The starting design was a nanobody modelled against the response regulatory domain of Stage 0 sporulation protein A homolog from Clostridium acetobutylicum.

Target sequence: SVLIADDNKEFCNILNDYLLNQSDMIVVGIAKDGVEALKLIENKKPDLVVLDIIMPRLDGLGVLEKLNNKDAENLPRIIVLSAVGQDKITQRAITLGADYYVVKPFDMDVFTNRIREMF

Starting nanobody, numbered sequentially along the chain: QVQLVESGGGLVQAGGSLRLSCTASGRTFSIGSMAWFRQAPGKERDRVSAIRLNNGLTWYHDSVKGRFTISRDNAKNTVYLQMNSLKPEDTAVYYCAASKRGLAREPEYYDYWGQGTQVTVSS

Here is the predicted structure of the unmutated complex.
Amino acid sequence: SVLIADDNKEFCNILNDYLLNQSDMIVVGIAKDGVEALKLIENKKPDLVVLDIIMPRLDGLGVLEKLNNKDAENLPRIIVLSAVGQDKITQRAITLGADYYVVKPFDMDVFTNRIREMF
Amino acid sequence: QVQLVESGGGLVQAGGSLRLSCTASGRTFSIGSMAWFRQAPGKERDRVSAIRLNNGLTWYHDSVKGRFTISRDNAKNTVYLQMNSLKPEDTAVYYCAASKRGLAREPEYYDYWGQGTQVTVSS
């Protein structure tokens, strides 16, 4: 099961539609900011979170920090989405527990194959 | 496609120490976390400690906090459980387990299991 956390509505819709056409993947929720992402992680217990770094209210780094400070009994795998030139932020995300990162824009087939390799 | 091999169990007197090791082989990229469980005769299998492999975040059962330390060596695909100040109630078969999740509480979320190693603590 996959949770998408990104404030870009058009991107979320495209990614959601693509993942729904994959027979081995289920999208269990879409979060538009970090606060909503944390709630859905707790409530839906996804296997994977696709997490954009830049979001309102609580950004992707904030989500990772909150997950490190919570009771760590059930945590998903996490892919962070970054942009070109965000090397410091990406490295910080890895330190905070992101399992992998992907630079936007990306090929959807490559992305889903990477997900399959992680599982 | 992942195999787990435990080592380090044995007989020790109360107050003593043991260090358990668990090495993963095979498709190890798919492992997000590893844990130690234990099962004493007539009891359920309980999670003793767990570690998130990508950042080292750890969890400990209250009965072992301060006495046991879990650690990792990702280059060797190995986790360790340092068990200090051992008590007779720590006597059990200790199992290494691996999960595809970042961390998991329940045994059903652990995809791979070792065969177990006996730890016996004599009074």

Its CDR3 lay along the target's Ala72–Arg77 stretch, CDR2 sat beside the target's Asn68 and Gly97, and CDR1 reached the target's C-terminal helix. All structures and binding outcomes here were computed rather than measured.

## Trial 1: Phe29Tyr/Arg105Ser

In CDR1, Phe29 rested on the target's Glu117. In CDR3, Arg105 formed a salt bridge with the target's Glu73 and backbone hydrogen bonds to Glu73 and Asn74. Predicted affinity improved after Phe29Tyr/Arg105Ser, and the variant became the running best.

Ser105 gave up the salt bridge, kept the backbone bonds and added a side-chain bond to Asn74, while Tyr29 only grazed the target's Arg77 and Met118. The binder's Leu57 settled against Asn68 and Asn69, and its Trp59 against Glu73. Neither mutation could be credited alone.

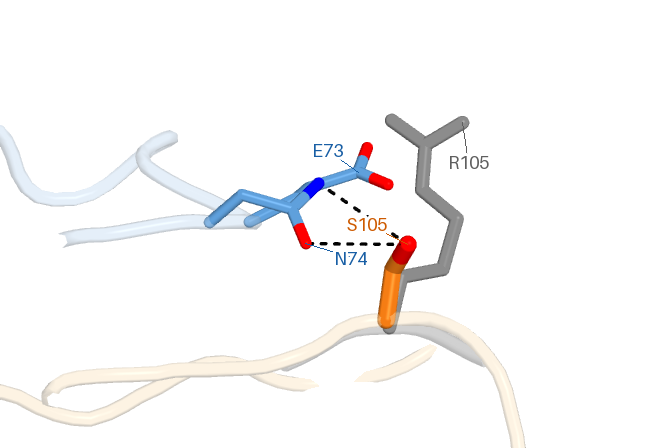
Arg105Ser beside Glu73 and Asn74, with the old side chain gray, the new one orange and target residues blue. Here and below, any dashes link polar atoms that lie close in one sampled model; the discussion ignores those that don't recur across predictions.

## Trial 2: Arg52Leu

Arg52 in CDR2 lay against the target's Leu75 and Gly97 and hydrogen-bonded to the Gly97 backbone. Due to Arg52Leu, the predicted interaction was severely undermined.

No reliable pose emerged. Leucine probably lacked the reach and hydrogen-bond donors this site required.

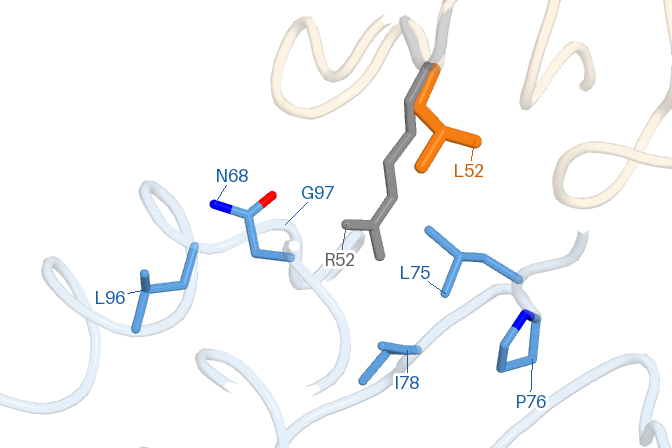
Arg52Leu laid onto the earlier pose, near the target's Leu75, Leu96 and Gly97.

## Trial 3: Arg101Thr

Arg101 in CDR3 formed a salt bridge with the target's Asp47. Set against the running best, Arg101Thr fell far short in predicted binding.

The variant could not be placed with confidence. A short, neutral side chain cannot replace the ion pair, which may have anchored the loop.

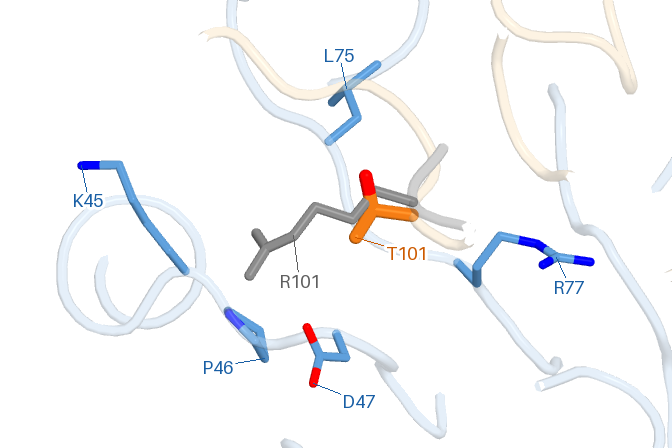
Arg101Thr near the target's Lys45, Pro46 and Asp47.

## Trial 4: Leu57Asn

Leu57 in CDR2 leaned on the target's Asn68 and Asn69. With Leu57Asn in place, the binder was predicted to underperform the running best.

Asn57 hydrogen-bonded to Asn68 but no longer packed there, and the binder's Leu103 lost touch with Ala72. An exposed hydrogen bond, competing with water, was apparently worth less than leucine's packing.

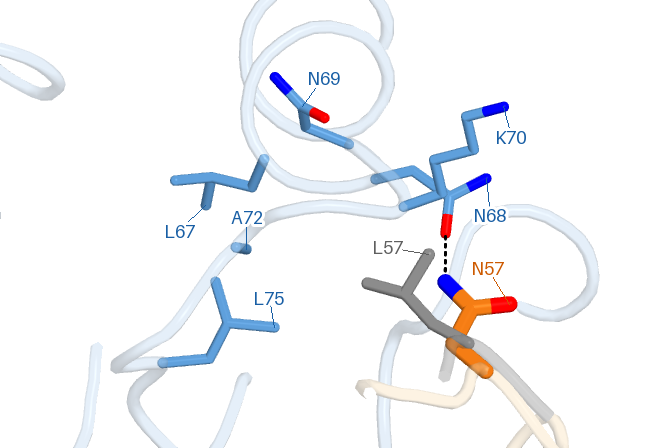
Leu57Asn beside the target's Asn68, Asn69 and Ala72.

## Trial 5: Gly32Gln

Gly32 in CDR1 just brushed the target's Arg77. In predicted binding, the Gly32Gln variant was badly impaired.

Its placement was uncertain. So faint a contact explained little, though the loop may have needed glycine's small size or backbone freedom.

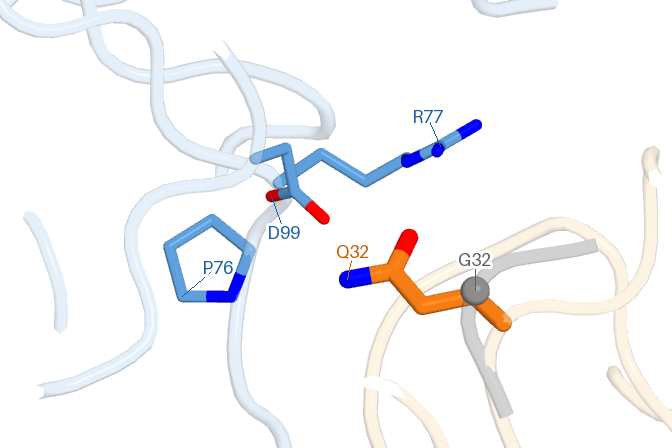
Gly32Gln near the target's Pro76, Arg77 and Asp99.

## Trial 6: Arg101Ser/Leu103Glu

Within CDR3, Arg101 paired with the target's Asp47, while Leu103 covered Ala72, Asn74 and Leu75 and bonded to the Leu75 backbone. Predicted affinity dropped sharply after Arg101Ser/Leu103Glu.

No dependable complex was found. Removing the ion pair or placing a charge on a largely nonpolar patch could each have been responsible.

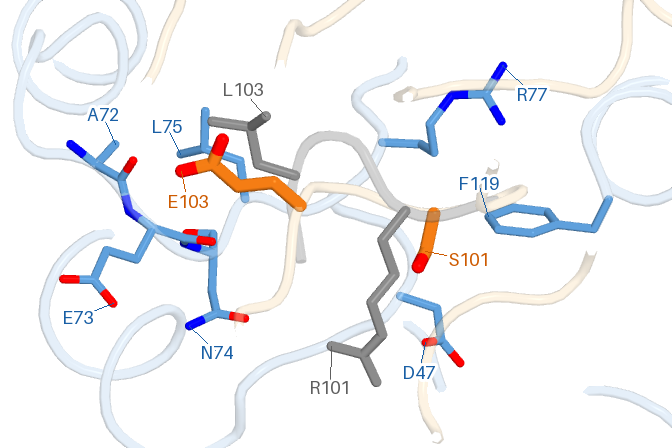
Arg101Ser/Leu103Glu laid onto the earlier pose, near the target's Asp47, Ala72 and Leu75.

## Trial 7: Lys100Arg

Lys100 in CDR3 bonded through its backbone to the target's Arg77, lay against Phe119 and hydrogen-bonded to that residue's backbone. Lys100Arg left the predicted interaction essentially undisturbed and was not carried forward.

Arg100 retained the Arg77 bond and the packing but lost the bond to Phe119. Either long, basic side chain seemed adequate.

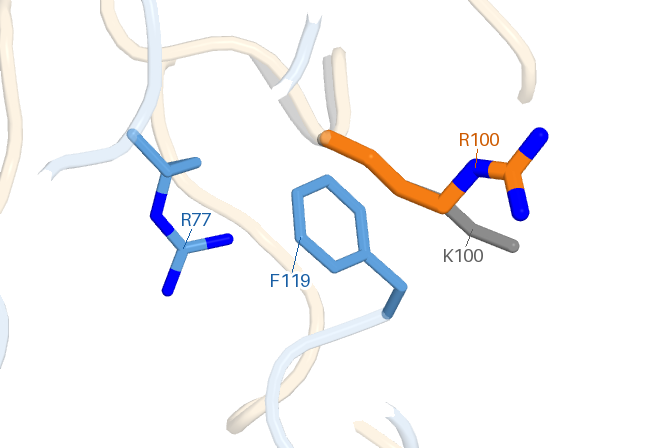
Lys100Arg beside the target's Arg77 and Phe119.

## Trial 8: Gly102Leu

Gly102 in CDR3 made a backbone-to-backbone hydrogen bond with the target's Leu75. Compared with the running best, Gly102Leu was predicted to bind far more weakly.

The binder had no convincing pose. Such close approach of the main chains probably left no room for leucine.

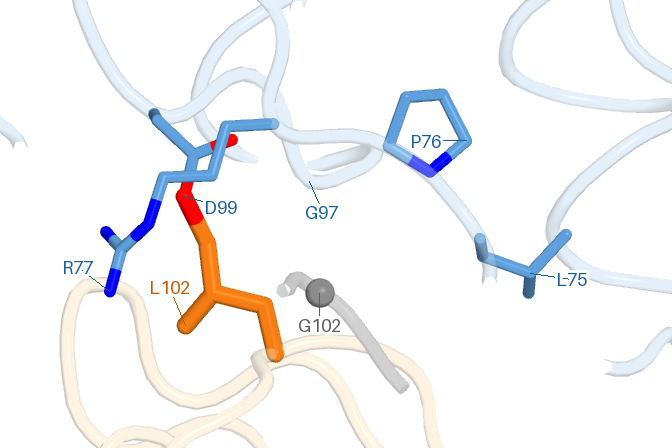
Gly102Leu near the target's Leu75, Pro76 and Arg77.

## Trial 9: Gly32His/Leu57Phe

Gly32 in CDR1 skimmed the target's Arg77, and Leu57 in CDR2 rested on Asn68 and Asn69. With Gly32His/Leu57Phe in place, the binder was expected to trail the running best by a wide margin.

The pose was unresolved. As with glutamine, enlarging position 32 may have been enough to cause this, so the effect of Phe57 remained unknown.

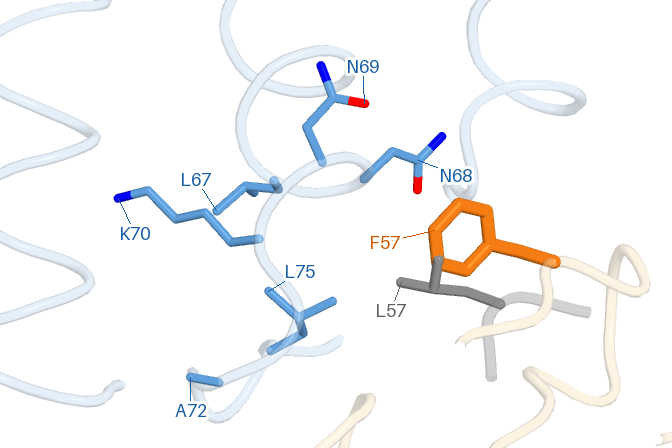
Leu57Phe beside the target's Asn68, Asn69 and Ala72.

## Trial 10: Leu103Gly

Leu103 in CDR3 packed against the target's Ala72, Asn74 and Leu75 and bonded to the Leu75 backbone. In modelled binding, the Leu103Gly variant was greatly impaired.

The backbone bond survived, but the packing vanished, as did that of the binder's Arg52 on Leu75, Leu57 on Asn69 and Trp59 on Glu73. A new salt bridge from Arg52 to the target's Asp99 did not compensate. Leucine's nonpolar bulk seemed to support the surrounding interface.

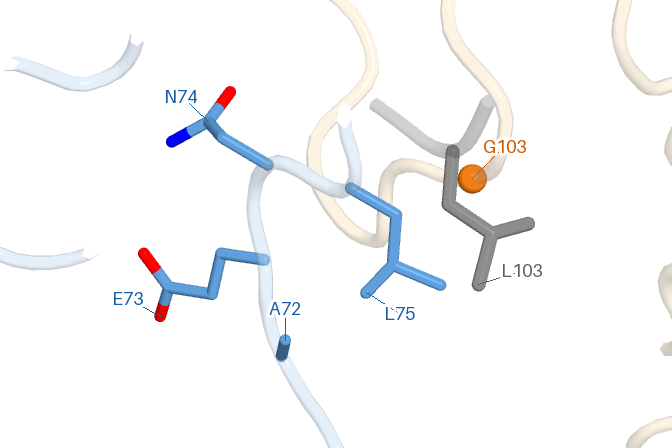
Leu103Gly beside the target's Ala72, Asn74 and Leu75.

## Trial 11: Ile31His

Ile31 in CDR1 made only glancing contact with the target's Arg77. Predicted affinity was much reduced after Ile31His.

No trustworthy pose resulted. The contacts did not explain this, although isoleucine may have helped shape the loop.

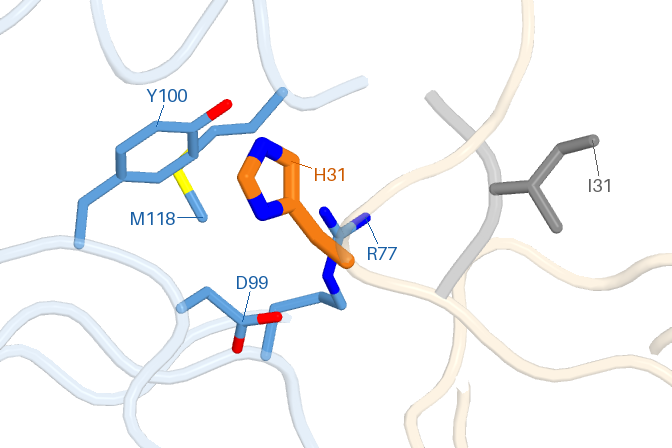
Ile31His laid onto the earlier pose, near the target's Arg77, Asp99 and Met118.

## Trial 12: Asn54Ser

Asn54 in CDR2 rested on the target's Gly97 and hydrogen-bonded to its backbone and to Asp99. Due to Asn54Ser, the predicted interaction was reinforced, and this variant became the running best.

Ser54 kept the Gly97 contacts and packed on Asp99 instead of bonding to it. The binder's Arg52 and Asn55 gained bonds to the backbones of Leu96 and Thr95, respectively. The smaller side chain probably let CDR2 sit closer.

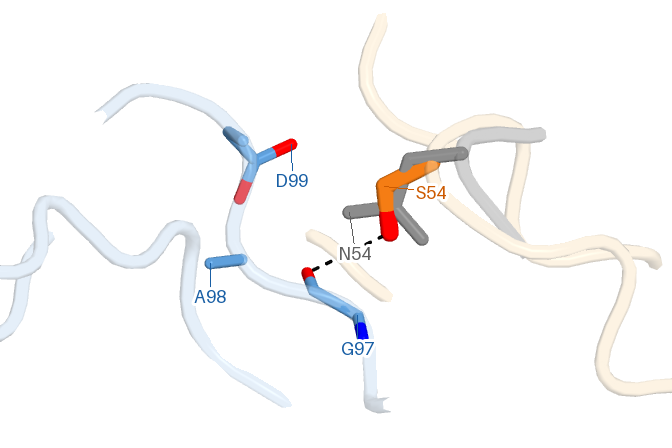
Asn54Ser beside the target's Gly97, Ala98 and Asp99.

## Trial 13: Ala104Arg

Ala104 in CDR3 lightly touched the target's Glu73 and Asn74. Against the running best, Ala104Arg came out weaker in predicted binding.

Arg104 formed a salt bridge with Asp47 and bonded to the backbones of Lys45, Pro46 and Leu75. However, CDR2 lost its bonds to Thr95 and Leu96, and the binder's Ser30 came off Phe119. The local gains may have shifted the binder at its other loops' expense.

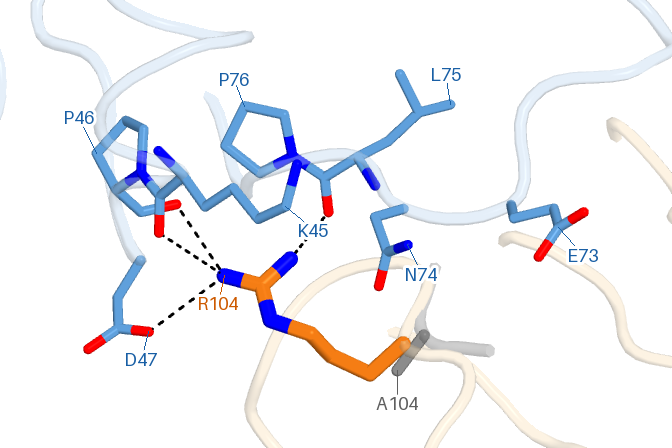
Ala104Arg near the target's Lys45, Pro46, Asp47 and Leu75.

## Trial 14: Ser30Tyr

Ser30 in CDR1 sat against the target's Phe119 and bonded through its backbone to Arg77. With Ser30Tyr in place, the binder was predicted to fall well behind the running best.

Tyr30 lay on Glu117 and Met118 instead. Bonds from the binder's Asn55 to Thr95 and Arg101 to Pro46 disappeared, suggesting that the bulky ring disturbed the overall seating.

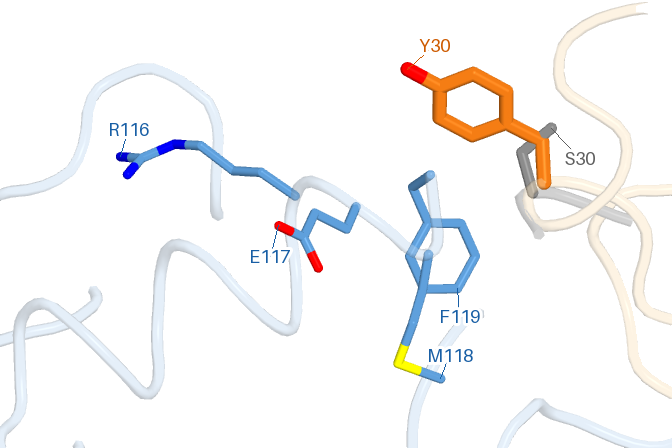
Ser30Tyr beside the target's Glu117, Met118 and Phe119.

## Trial 15: Ser105Ile

Ser105 in CDR3 packed on the target's Glu73, bonded to its backbone and hydrogen-bonded to Asn74. In predicted binding, the Ser105Ile variant was improved, and it was carried forward.

Ile105 kept the Glu73 contacts and released Asn74, which bonded instead to the binder's Arg101 and Tyr109. Arg52 gained a bond to Asn68, while the binder's Arg47 and Trp59 lost contact with Glu73, and Lys100 lost its bond to Arg77. Position 105 apparently needed backbone pairing and packing more than a polar side chain.

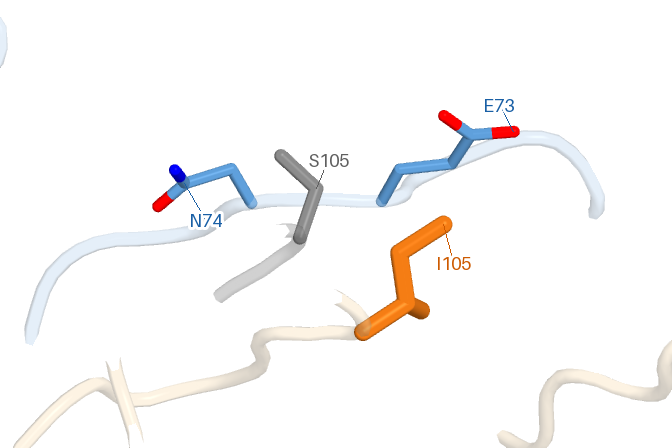
Ser105Ile beside the target's Glu73 and Asn74.

## What the target favored

The best design overall carried Phe29Tyr/Asn54Ser/Arg105Ile. It had a confidently modelled interface and was predicted to bind far better than the start.

Final sequence: QVQLVESGGGLVQAGGSLRLSCTASGRTYSIGSMAWFRQAPGKERDRVSAIRLSNGLTWYHDSVKGRFTISRDNAKNTVYLQMNSLKPEDTAVYYCAASKRGLAIEPEYYDYWGQGTQVTVSS

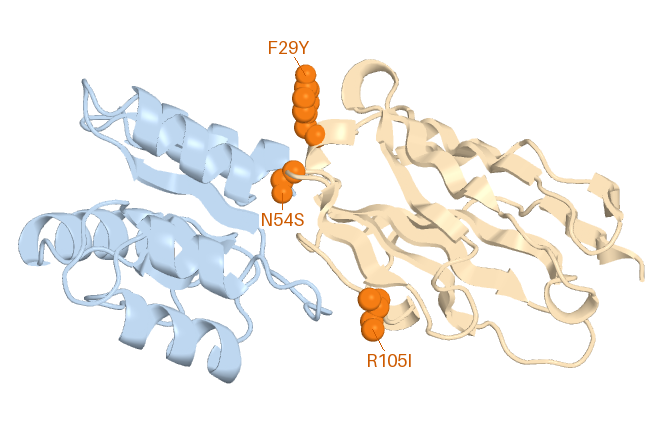
The final complex, with the target pale blue, the binder pale orange and side chains differing from the start as orange spheres.

The predictions favored a CDR3 paired with the target's backbone at Glu73 and Leu75, with glycine at binder position 102, nonpolar leucine at 103 and isoleucine at 105. Arg101 supplied the charge opposite the target's Asp47, and either lysine or arginine served at 100, against Phe119. In CDR2, they favored Arg52 and a small serine at 54 for bonding to the target's backbone around Gly97, with Leu57 packed on Asn68 and Asn69. In CDR1, Arg27 bonded to the backbone of the target's Arg116 and Glu117, though it was never varied.

They disfavored larger side chains at binder positions 30, 32, 102 and 104, histidine at 31, loss of Arg52 or Arg101, and removal of leucine packing at 57 or 103. New polar contacts did not pay when existing ones or neighboring packing were lost along with the fit of the loops.